Annotated walk-through: an antibody Fv against a NUMOD4 domain-containing protein

The target is a NUMOD4 domain-containing protein from Peribacillus, and the sequence used here may be only one domain of it. Both the structures and the binding effects described below are computed predictions, not laboratory measurements.

Target sequence: MRENREEKWYPITGYDQKCDISNFGRVRELRGSSYIDITHVQNAGKSYVYLSKDGKNMLKNIAPLQKRFIKEGE

The binder is an antibody Fv, with a heavy chain variable domain (HC) and a light chain variable domain (LC). Residues are numbered sequentially along each chain.

Starting design: VH: QVQLQESGPGLVKPSETLSLTCTVSGGSISGYSWSWIRQPPGKGLEWIGYIYYSGSTNYNPSLKSRVTISVDTAKNQFSLNLNSVTAADTAVYYCARGRPVKTNNGNRIGGMDVWGQGTPVTVSS VL: DIVMTQSPLSLPVTPGEPASMSCRSSQSLQNSNYILYLDWYLQKPGQSPQLLIYLGLFQASGVSDRFSGSGSGTNFTLKISRVEAEDVGVYYCMQSRGSSLTFGPGTKVDIK

Structure prediction before any mutation:
Amino acid sequence: MRENREEKWYPITGYDQKCDISNFGRVRELRGSSYIDITHVQNAGKSYVYLSKDGKNMLKNIAPLQKRFIKEGE
Amino acid sequence: QVQLQESGPGLVKPSETLSLTCTVSGGSISGYSWSWIRQPPGKGLEWIGYIYYSGSTNYNPSLKSRVTISVDTAKNQFSLNLNSVTAADTAVYYCARGRPVKTNNGNRIGGMDVWGQGTPVTVSS
Amino acid sequence: DIVMTQSPLSLPVTPGEPASMSCRSSQSLQNSNYILYLDWYLQKPGQSPQLLIYLGLFQASGVSDRFSGSGSGTNFTLKISRVEAEDVGVYYCMQSRGSSLTFGPGTKVDIK
Repeated sequence: MRENREEKWYPITGYDQKCDISNFGRVRELRGSSYIDITHVQNAGKSYVYLSKDGKNMLKNIAPLQKRFIKEGE
Repeated sequence: QVQLQESGPGLVKPSETLSLTCTVSGGSISGYSWSWIRQPPGKGLEWIGYIYYSGSTNYNPSLKSRVTISVDTAKNQFSLNLNSVTAADTAVYYCARGRPVKTNNGNRIGGMDVWGQGTPVTVSS
Repeated sequence: DIVMTQSPLSLPVTPGEPASMSCRSSQSLQNSNYILYLDWYLQKPGQSPQLLIYLGLFQASGVSDRFSGSGSGTNFTLKISRVEAEDVGVYYCMQSRGSSLTFGPGTKVDIK
């Protein structure tokens, strides 16, 4: 019997946006009272999102971003 | 190794139609967008329009009334017709491929990644 | 219509040194997901243009790591970390956010 994994959200800090990343690799931004999914862009077999820091847009690879902000065993 | 080559007449008379063909070799037309771009002597680049491989077009509004871009998948070619030409249409004409970029919200065009050599066209009586 | 401007129009460079050039748009090229609809092309003397950077920040295939893009909103920069003699040519930015595609006027890069 397979265990179903629930999606859990973890805040991303240090960027201009109020964003969360999930254990499924999704990124969302809080805008007003609603969350907006942030588009992933594929490059060379890796997934990226654009985040802004100090008014500059930056590419962030999803896998390192998950590792940084998601606590293991949660 | 996708290569693009423009072909067509280098001299066109005013009021006539400029017709160019871009032949695609080493790859397929399917799955890409295909652009025409021109460069008047000593000037910058001007986008003319593109066609999706499925037949959808998008044209520069300043040229839209005179431009038709078409695709022939059987010949692996796409074409430009520019009607009612004047001396202002004298330029080097390039064809180019628009590269798809995958996203989780569909594909995006990630620039024109392959260009033809360019073909000079002069409009003169 | 989105108007594109570039500065400087002429950029003399010294091999081995860094170089930088700017592109501006009359409207934001950034969408709600912060994607930048801005490409950079190089046209070397006597050649067709070649893609360097797409979507503001991604390096095109086969392009040297010496080239990098940056920016947000309406302001964009292309940097060359160490200029080489083969970098001579005209650099164009192009917006792809609007319904039509628009090139900037170009920055001509020459060896001093």

The site on the target combines strands with a neighboring loop. Its strands supply nonpolar and aromatic residues (I36, V41, Y48, Y50, M58, L59), polar ones (Q42, N43, N57) and charged ones (E29, R31, D37). Its loops add Q17, I38, T39 and H40. In the starting model, CDR-H3 of the HC runs along T39, H40, V41 and Q42. CDR-L1 of the LC reaches from E29 and R31 to T39, while CDR-L2 covers Y50, N57, M58 and L59. LC F58 lies against V41, N43, Y48, Y50 and L59. This design is the first reference, and each variant below is compared with the reference of the moment.

1. The first variant carries HC N104→S in CDR-H3, LC S32→R in CDR-L1 and LC Y54→F in the framework. It outperforms the reference in silico and becomes the new reference with all three mutations. HC N104 packs against the target's T39 and H40 and hydrogen-bonds to H40 through both its backbone and its side chain; S104 keeps the hydrogen bonds but loses the packing. LC R32 keeps a backbone hydrogen bond to target R31 and adds packing on I36, though it brings one positive charge near another. LC F54 exchanges a hydrogen bond to N43 for packing on it. The three effects cannot be separated.

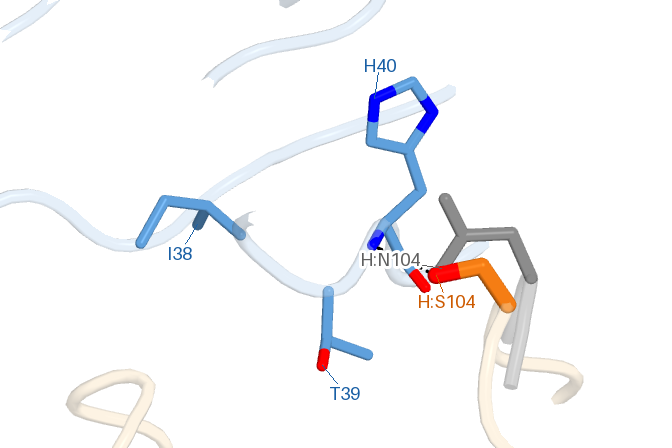
Close-up of HC N104→S, with the old side chain in gray, the new one in orange and target residues I38, T39 and H40 in blue. Here and below, any dashes link polar atoms that lie close in one sampled model; only those that persist from model to model count as bonds in the text.

2. Next come three LC mutations: Y34→D and I35→V in CDR-L1, and F58→L in CDR-L2. The variant is predicted to be strongly harmful, so the reference stands. In the reference, Y34 hydrogen-bonds to the target's E29 and packs on E29, Y50 and S52, with a backbone hydrogen bond to N57. I35 packs on T39, V41 and Y50, and F58 covers V41, N43, Y48, Y50 and L59. The model cannot place the variant reliably, so its new contacts cannot be read. One possible liability is D34, which would bring a second negative charge toward E29, but the mutations were not tested apart here.

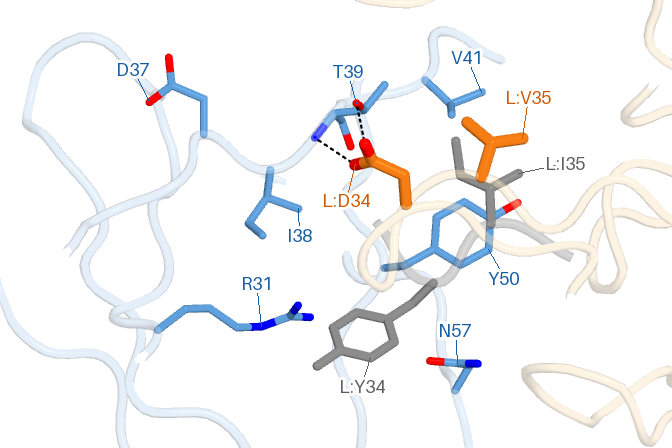
Close-up of LC Y34→D and I35→V, with target residues including R31, T39, V41, Y50 and N57.

3. This variant has a single mutation, HC P100→N in CDR-H3. It is predicted to be helpful and is carried forward, so the reference now has N100. Neither the proline nor the asparagine makes a steady contact with the target. The contacts therefore do not explain the gain, which belongs to this mutation alone but has no visible cause at the interface.

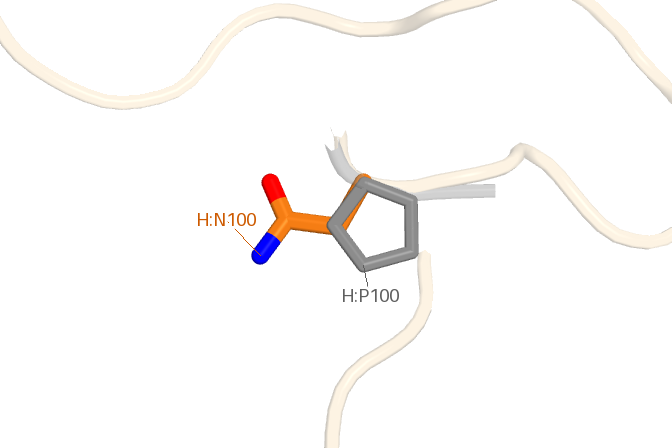
Close-up of HC P100→N, with no target residue close enough to be drawn.

4. HC S104→Y in CDR-H3 is combined with LC L55→F and LC F58→N in CDR-L2. The variant underperforms the reference by a wide margin in silico, and none of the three is kept. Before the change, HC S104 hydrogen-bonds to the target's H40 through backbone and side chain, LC L55 makes a backbone hydrogen bond to Y50, and LC F58 packs on V41, N43, Y48, Y50 and L59. Afterward the binding pose is too uncertain to interpret. N58 would replace a large aromatic ring with a small polar group beside mostly nonpolar and aromatic neighbors, which may contribute, but the share of each mutation is unknown.

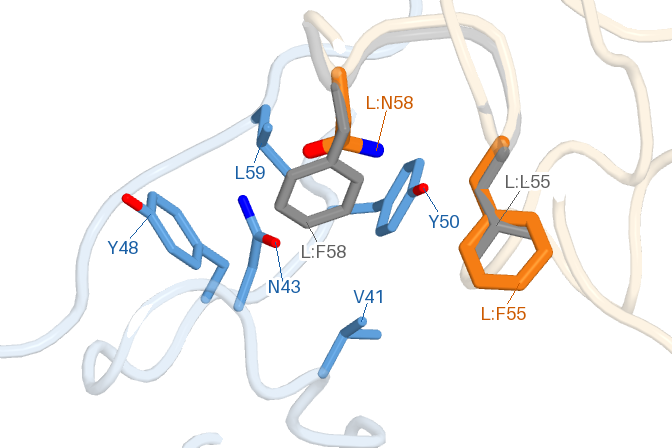
Close-up of LC L55→F and F58→N, laid onto the earlier design's pose, near target residues V41, N43, Y48, Y50 and L59.

5. Here HC S104→D in CDR-H3 joins LC Y34→N in CDR-L1 and LC L57→K in CDR-L2. Together they are expected to reduce affinity greatly, and the reference is unchanged. The reference has S104 bonded to the target's H40, Y34 hydrogen-bonded to E29 and packed on Q17, S52 and N57, and L57 packed on Y50, N57, M58 and L59. Again no dependable pose emerges for the variant. K57 would put a positive charge where leucine meets the nonpolar M58 and L59, a plausible penalty, though the other two mutations may matter as much.

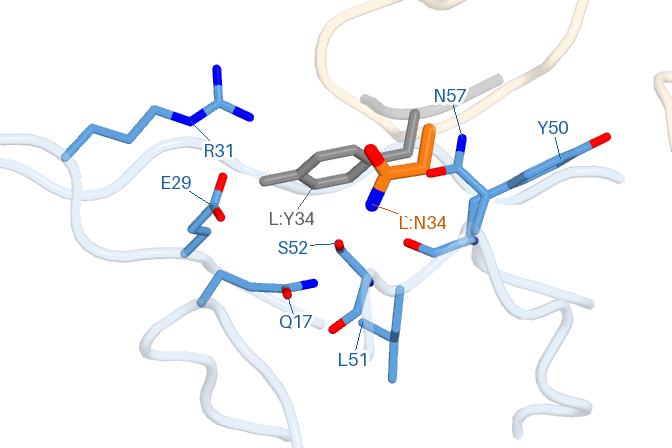
Close-up of LC Y34→N, laid onto the earlier design's pose, near target residues including Q17, E29, R31, Y50 and N57.

6. LC G56→A, in CDR-L2, is the only mutation in this variant. It is predicted to be harmless, making no clear difference, and the reference keeps G56. Neither residue steadily touches the target. Elsewhere, LC Y34 loses its packing on the target's N57, a shift that evidently costs little in the prediction. Adding one methyl group is a small change, consistent with the neutral result.

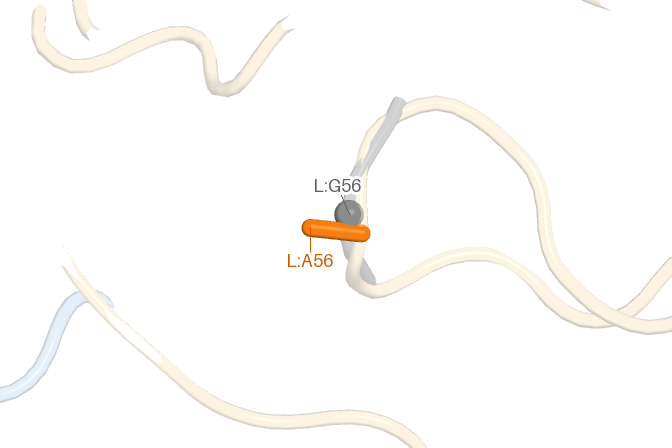
Close-up of LC G56→A, with no target residue close enough to be drawn.

7. In CDR-L1, LC R32→Y is tested alone. Predicted affinity is essentially unchanged, and R32 remains in the reference. The backbone hydrogen bond to the target's R31 survives. Tyrosine removes the like charge near R31 and packs on I36, while LC Y34 loses packing on S52 and N57. The relief of charge repulsion and the new packing may be offset by those losses.

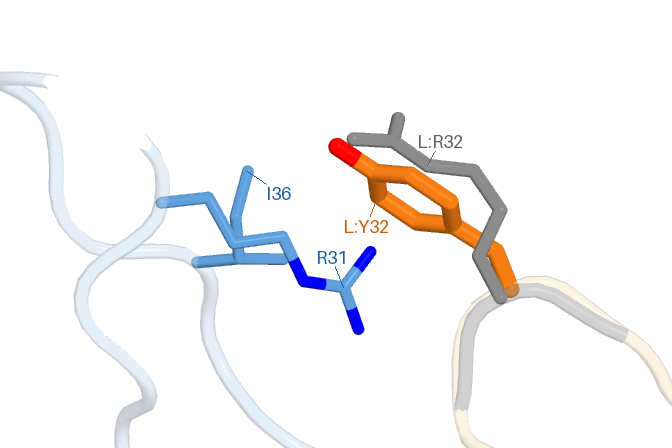
Close-up of LC R32→Y beside target residues R31 and I36.

8. LC I35→E places an acid in CDR-L1. The variant performs on a par with the reference in silico, and I35 is retained. Isoleucine packs on the target's T39, V41 and Y50; glutamate still packs on V41 and Y50 but not T39. Neighboring LC N33 also loses its packing on I38 and T39 and its hydrogen bond to the T39 side chain. A charge among these neighbors might look costly, yet the prediction shows no clear penalty, and the contacts do not say why.

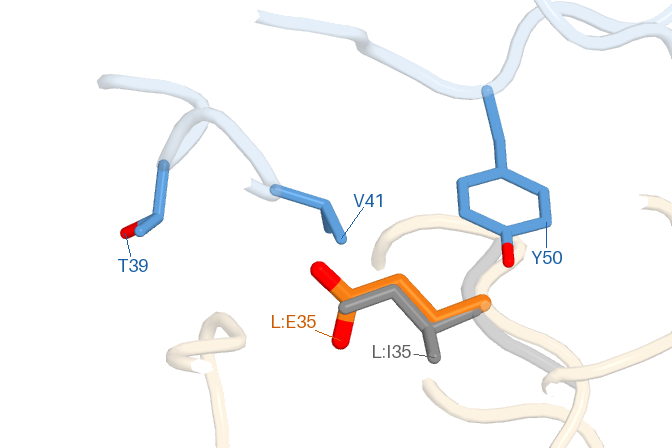
Close-up of LC I35→E beside target residues T39, V41 and Y50.

9. HC N105→K in CDR-H3 and LC N33→S in CDR-L1 are made together. The pair is expected to enhance affinity, and both mutations enter the reference. HC N105 hydrogen-bonds to and packs on the target's T39; K105 retains only the packing. LC S33 preserves every contact of N33: packing on I38 and T39, and hydrogen bonds to the backbone and side chain of T39. Serine is smaller but still polar, which fits that preservation. Nearby, LC Y34 gains a hydrogen bond to R31 but gives up contacts with S52 and N57, while the backbone of LC G71 gains a hydrogen bond to N57. These mixed changes do not show which mutation helps.

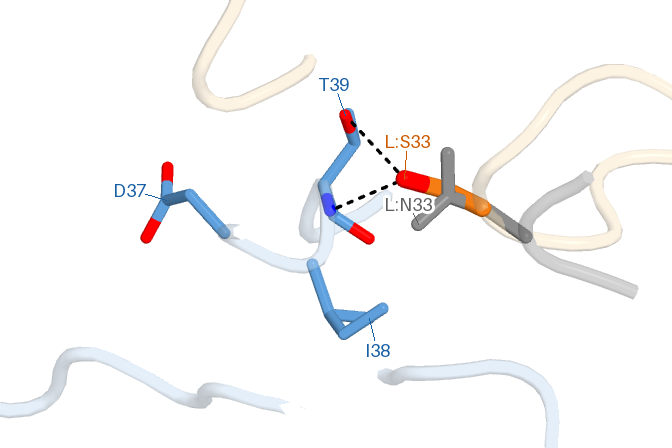
Close-up of LC N33→S beside target residues D37, I38 and T39.

10. This variant combines HC G31→S in CDR-H1, HC R99→L in CDR-H3 and LC G56→A in CDR-L2. It is predicted to be neutral overall, and the reference does not change. HC R99 hydrogen-bonds to the target's N43, a contact that nonpolar leucine cannot replace; the other two positions have no steady contact before or after. LC Y34 and LC L36 gain contacts with Y50 or N57, while HC T103 loses packing on V41, Y34 loses its bond to R31 and LC G71 loses its bond to N57. Gains and losses may roughly cancel.

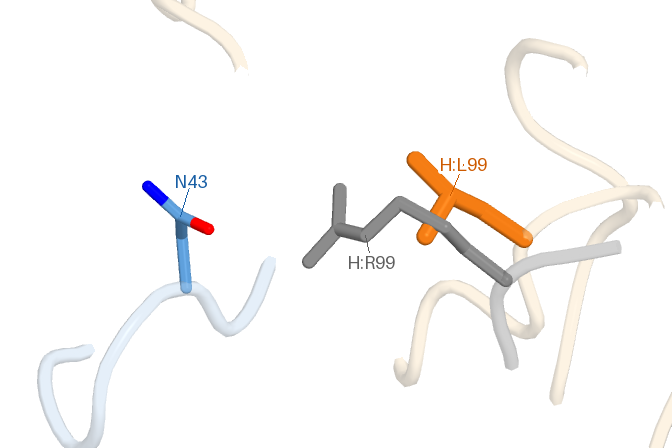
Close-up of HC R99→L from the triple variant, beside target residue N43.

11. HC R99→L now appears by itself. It matches the reference in silico, and R99 stays. As before, the hydrogen bond from arginine to the target's N43 disappears and leucine finds no steady partner. With nothing else mutated, this suggests that the R99–N43 bond adds little to predicted affinity.

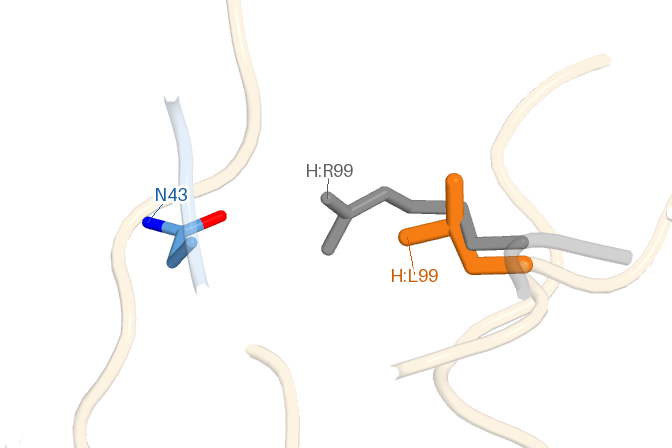
Close-up of HC R99→L as a single mutation, beside target residue N43.

12. HC G31→S in CDR-H1 and LC G56→A in CDR-L2 form a pair. They are predicted to be harmless together, with neither carried forward. Both positions lack steady target contacts in either form. LC Y34 gains packing on the target's Y50 and a backbone hydrogen bond to N57, and LC L36 gains packing on N57; in return, HC T103 no longer packs on V41 and LC G71 no longer bonds to N57. Two small changes away from the interface fit a neutral result.

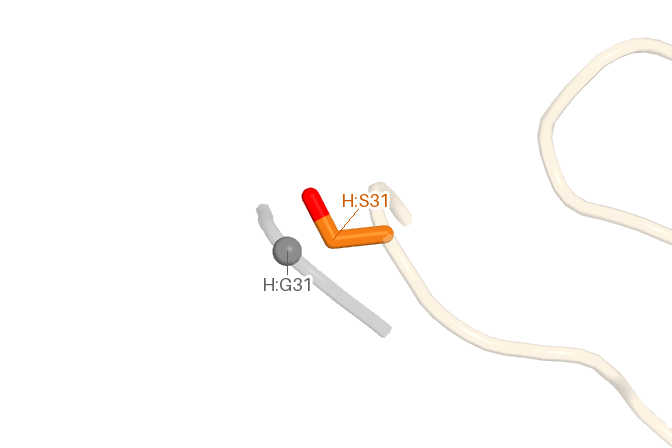
Close-up of HC G31→S, with no target residue close enough to be drawn.

13. LC Y34→G strips the side chain from a central CDR-L1 position. Even so, the variant neither outperforms nor clearly underperforms the reference in silico, and Y34 is kept. Tyrosine packs on the target's Q17 and E29 and hydrogen-bonds to E29 and R31; glycine has only a marginal contact with Y50. The contacts alone would suggest a loss, so they do not explain this outcome. Y34 seems less critical than its many contacts imply, at least in this reference.

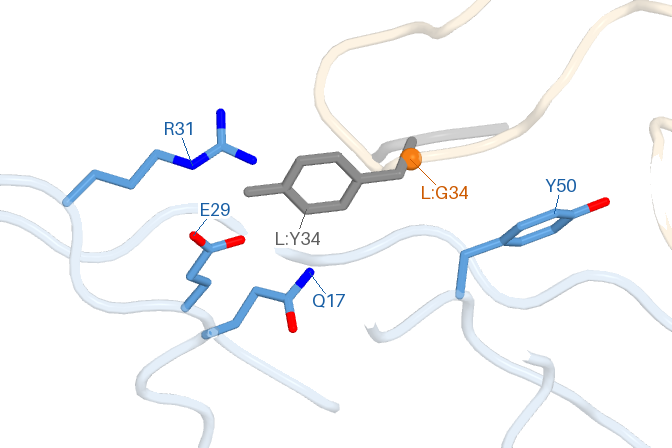
Close-up of LC Y34→G beside target residues Q17, E29, R31 and Y50.

14. LC L55→I swaps one nonpolar side chain for another of equal size in CDR-L2. It is predicted to be harmful, and L55 remains. The backbone hydrogen bond to the target's Y50 persists. The recorded difference lies elsewhere: HC T103 loses its packing on V41. That same loss accompanies neutral variants, so it is not a sufficient explanation, and the preference for leucine is left unexplained.

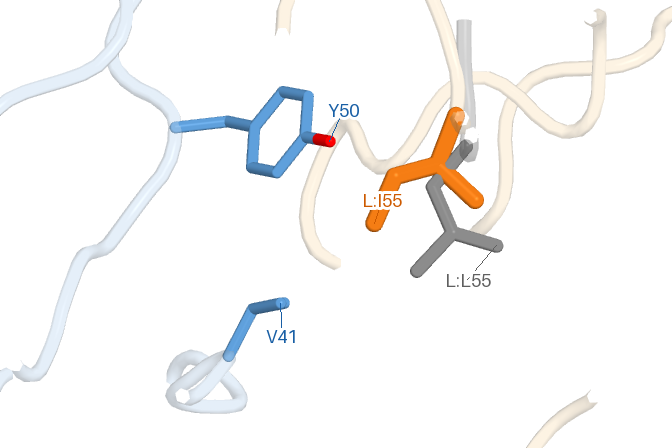
Close-up of LC L55→I beside target residues V41 and Y50.

15. LC L57→Y puts an aromatic residue in CDR-L2. The variant underperforms the reference in silico, and L57 is retained. Leucine packs on the target's Y50, N57, M58 and L59; tyrosine keeps all of these except M58, and LC L36 loses its packing on Y50. Tyrosine is larger and more polar than leucine, so it may suit this nonpolar patch less well.

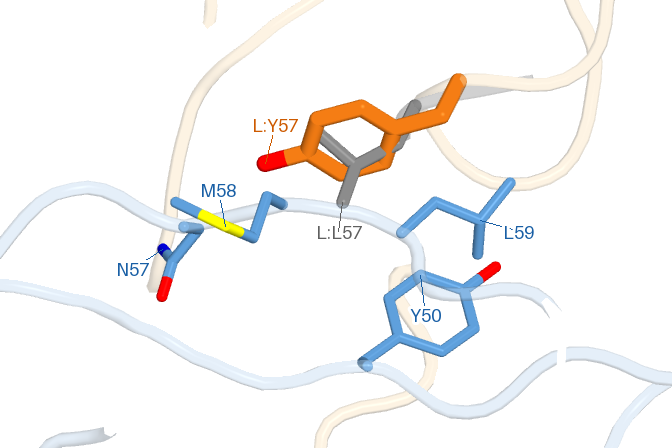
Close-up of LC L57→Y beside target residues Y50, N57, M58 and L59.

16. LC L36→I is a conservative mutation in CDR-L1. Its predicted effect is negligible, and the reference keeps L36. Leucine packs on the target's Y50, and isoleucine does so too while adding N57. The two side chains are equally large and nonpolar, which fits the lack of a clear difference.

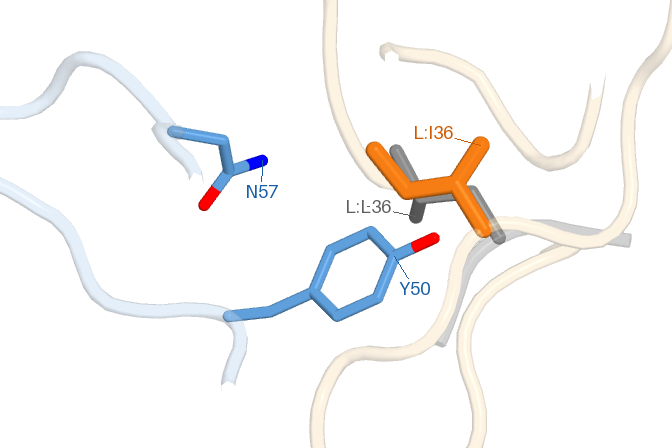
Close-up of LC L36→I beside target residues Y50 and N57.

The overall best is therefore the reference set in paragraph 9. It carries HC P100→N, N104→S and N105→K, with LC S32→R, N33→S and Y54→F, and it is predicted to be far better than the starting design.

Final design: VH: QVQLQESGPGLVKPSETLSLTCTVSGGSISGYSWSWIRQPPGKGLEWIGYIYYSGSTNYNPSLKSRVTISVDTAKNQFSLNLNSVTAADTAVYYCARGRNVKTSKGNRIGGMDVWGQGTPVTVSS VL: DIVMTQSPLSLPVTPGEPASMSCRSSQSLQNRSYILYLDWYLQKPGQSPQLLIFLGLFQASGVSDRFSGSGSGTNFTLKISRVEAEDVGVYYCMQSRGSSLTFGPGTKVDIK

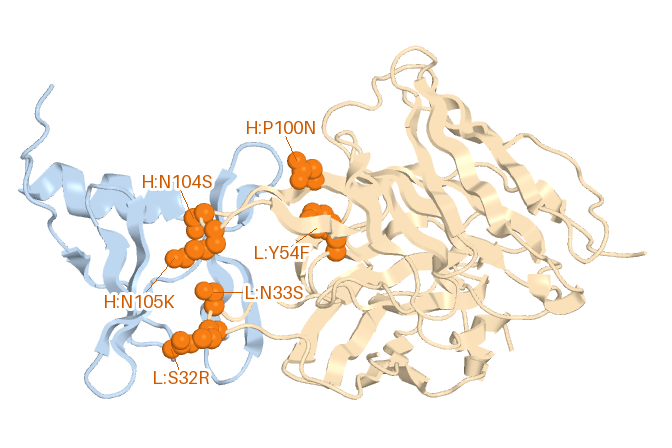
The whole final complex, with the target in pale blue, the binder in pale orange and the side chains that differ from the start as orange spheres.

What this target wants from a binder

The predictions favor a nonpolar CDR-L2 over the target's Y50, M58 and L59. Leucine is the better choice at LC 57: tyrosine alone is harmful, and lysine appears in a strongly harmful combination. Leucine is also preferred at LC 55, where even isoleucine costs predicted affinity. F58 has broad contacts, and both variants that replace it fare far worse, but always alongside other mutations, so keeping it is prudent rather than proven.

On the HC, a small polar serine at 104 suits the hydrogen bonds to H40. Tyrosine and aspartate there occur only in strongly harmful combinations, so caution is reasonable but the blame is unassigned. N100 is favored over proline without a visible contact to explain it. K105 and LC S33 are favored as a pair, with S33 holding on to T39.

Other positions are more forgiving. LC 32 accepts arginine or tyrosine, LC 36 accepts leucine or isoleucine, and HC R99 can lose its bond to N43 at no clear cost. LC Y34 and I35 tolerate glycine and glutamate, respectively, as single mutations, despite their many contacts. The broader lesson is that a contact marks a position worth testing, not one that must matter. What the predictions advise against is disturbing the leucines of CDR-L2, or changing several contact residues at once.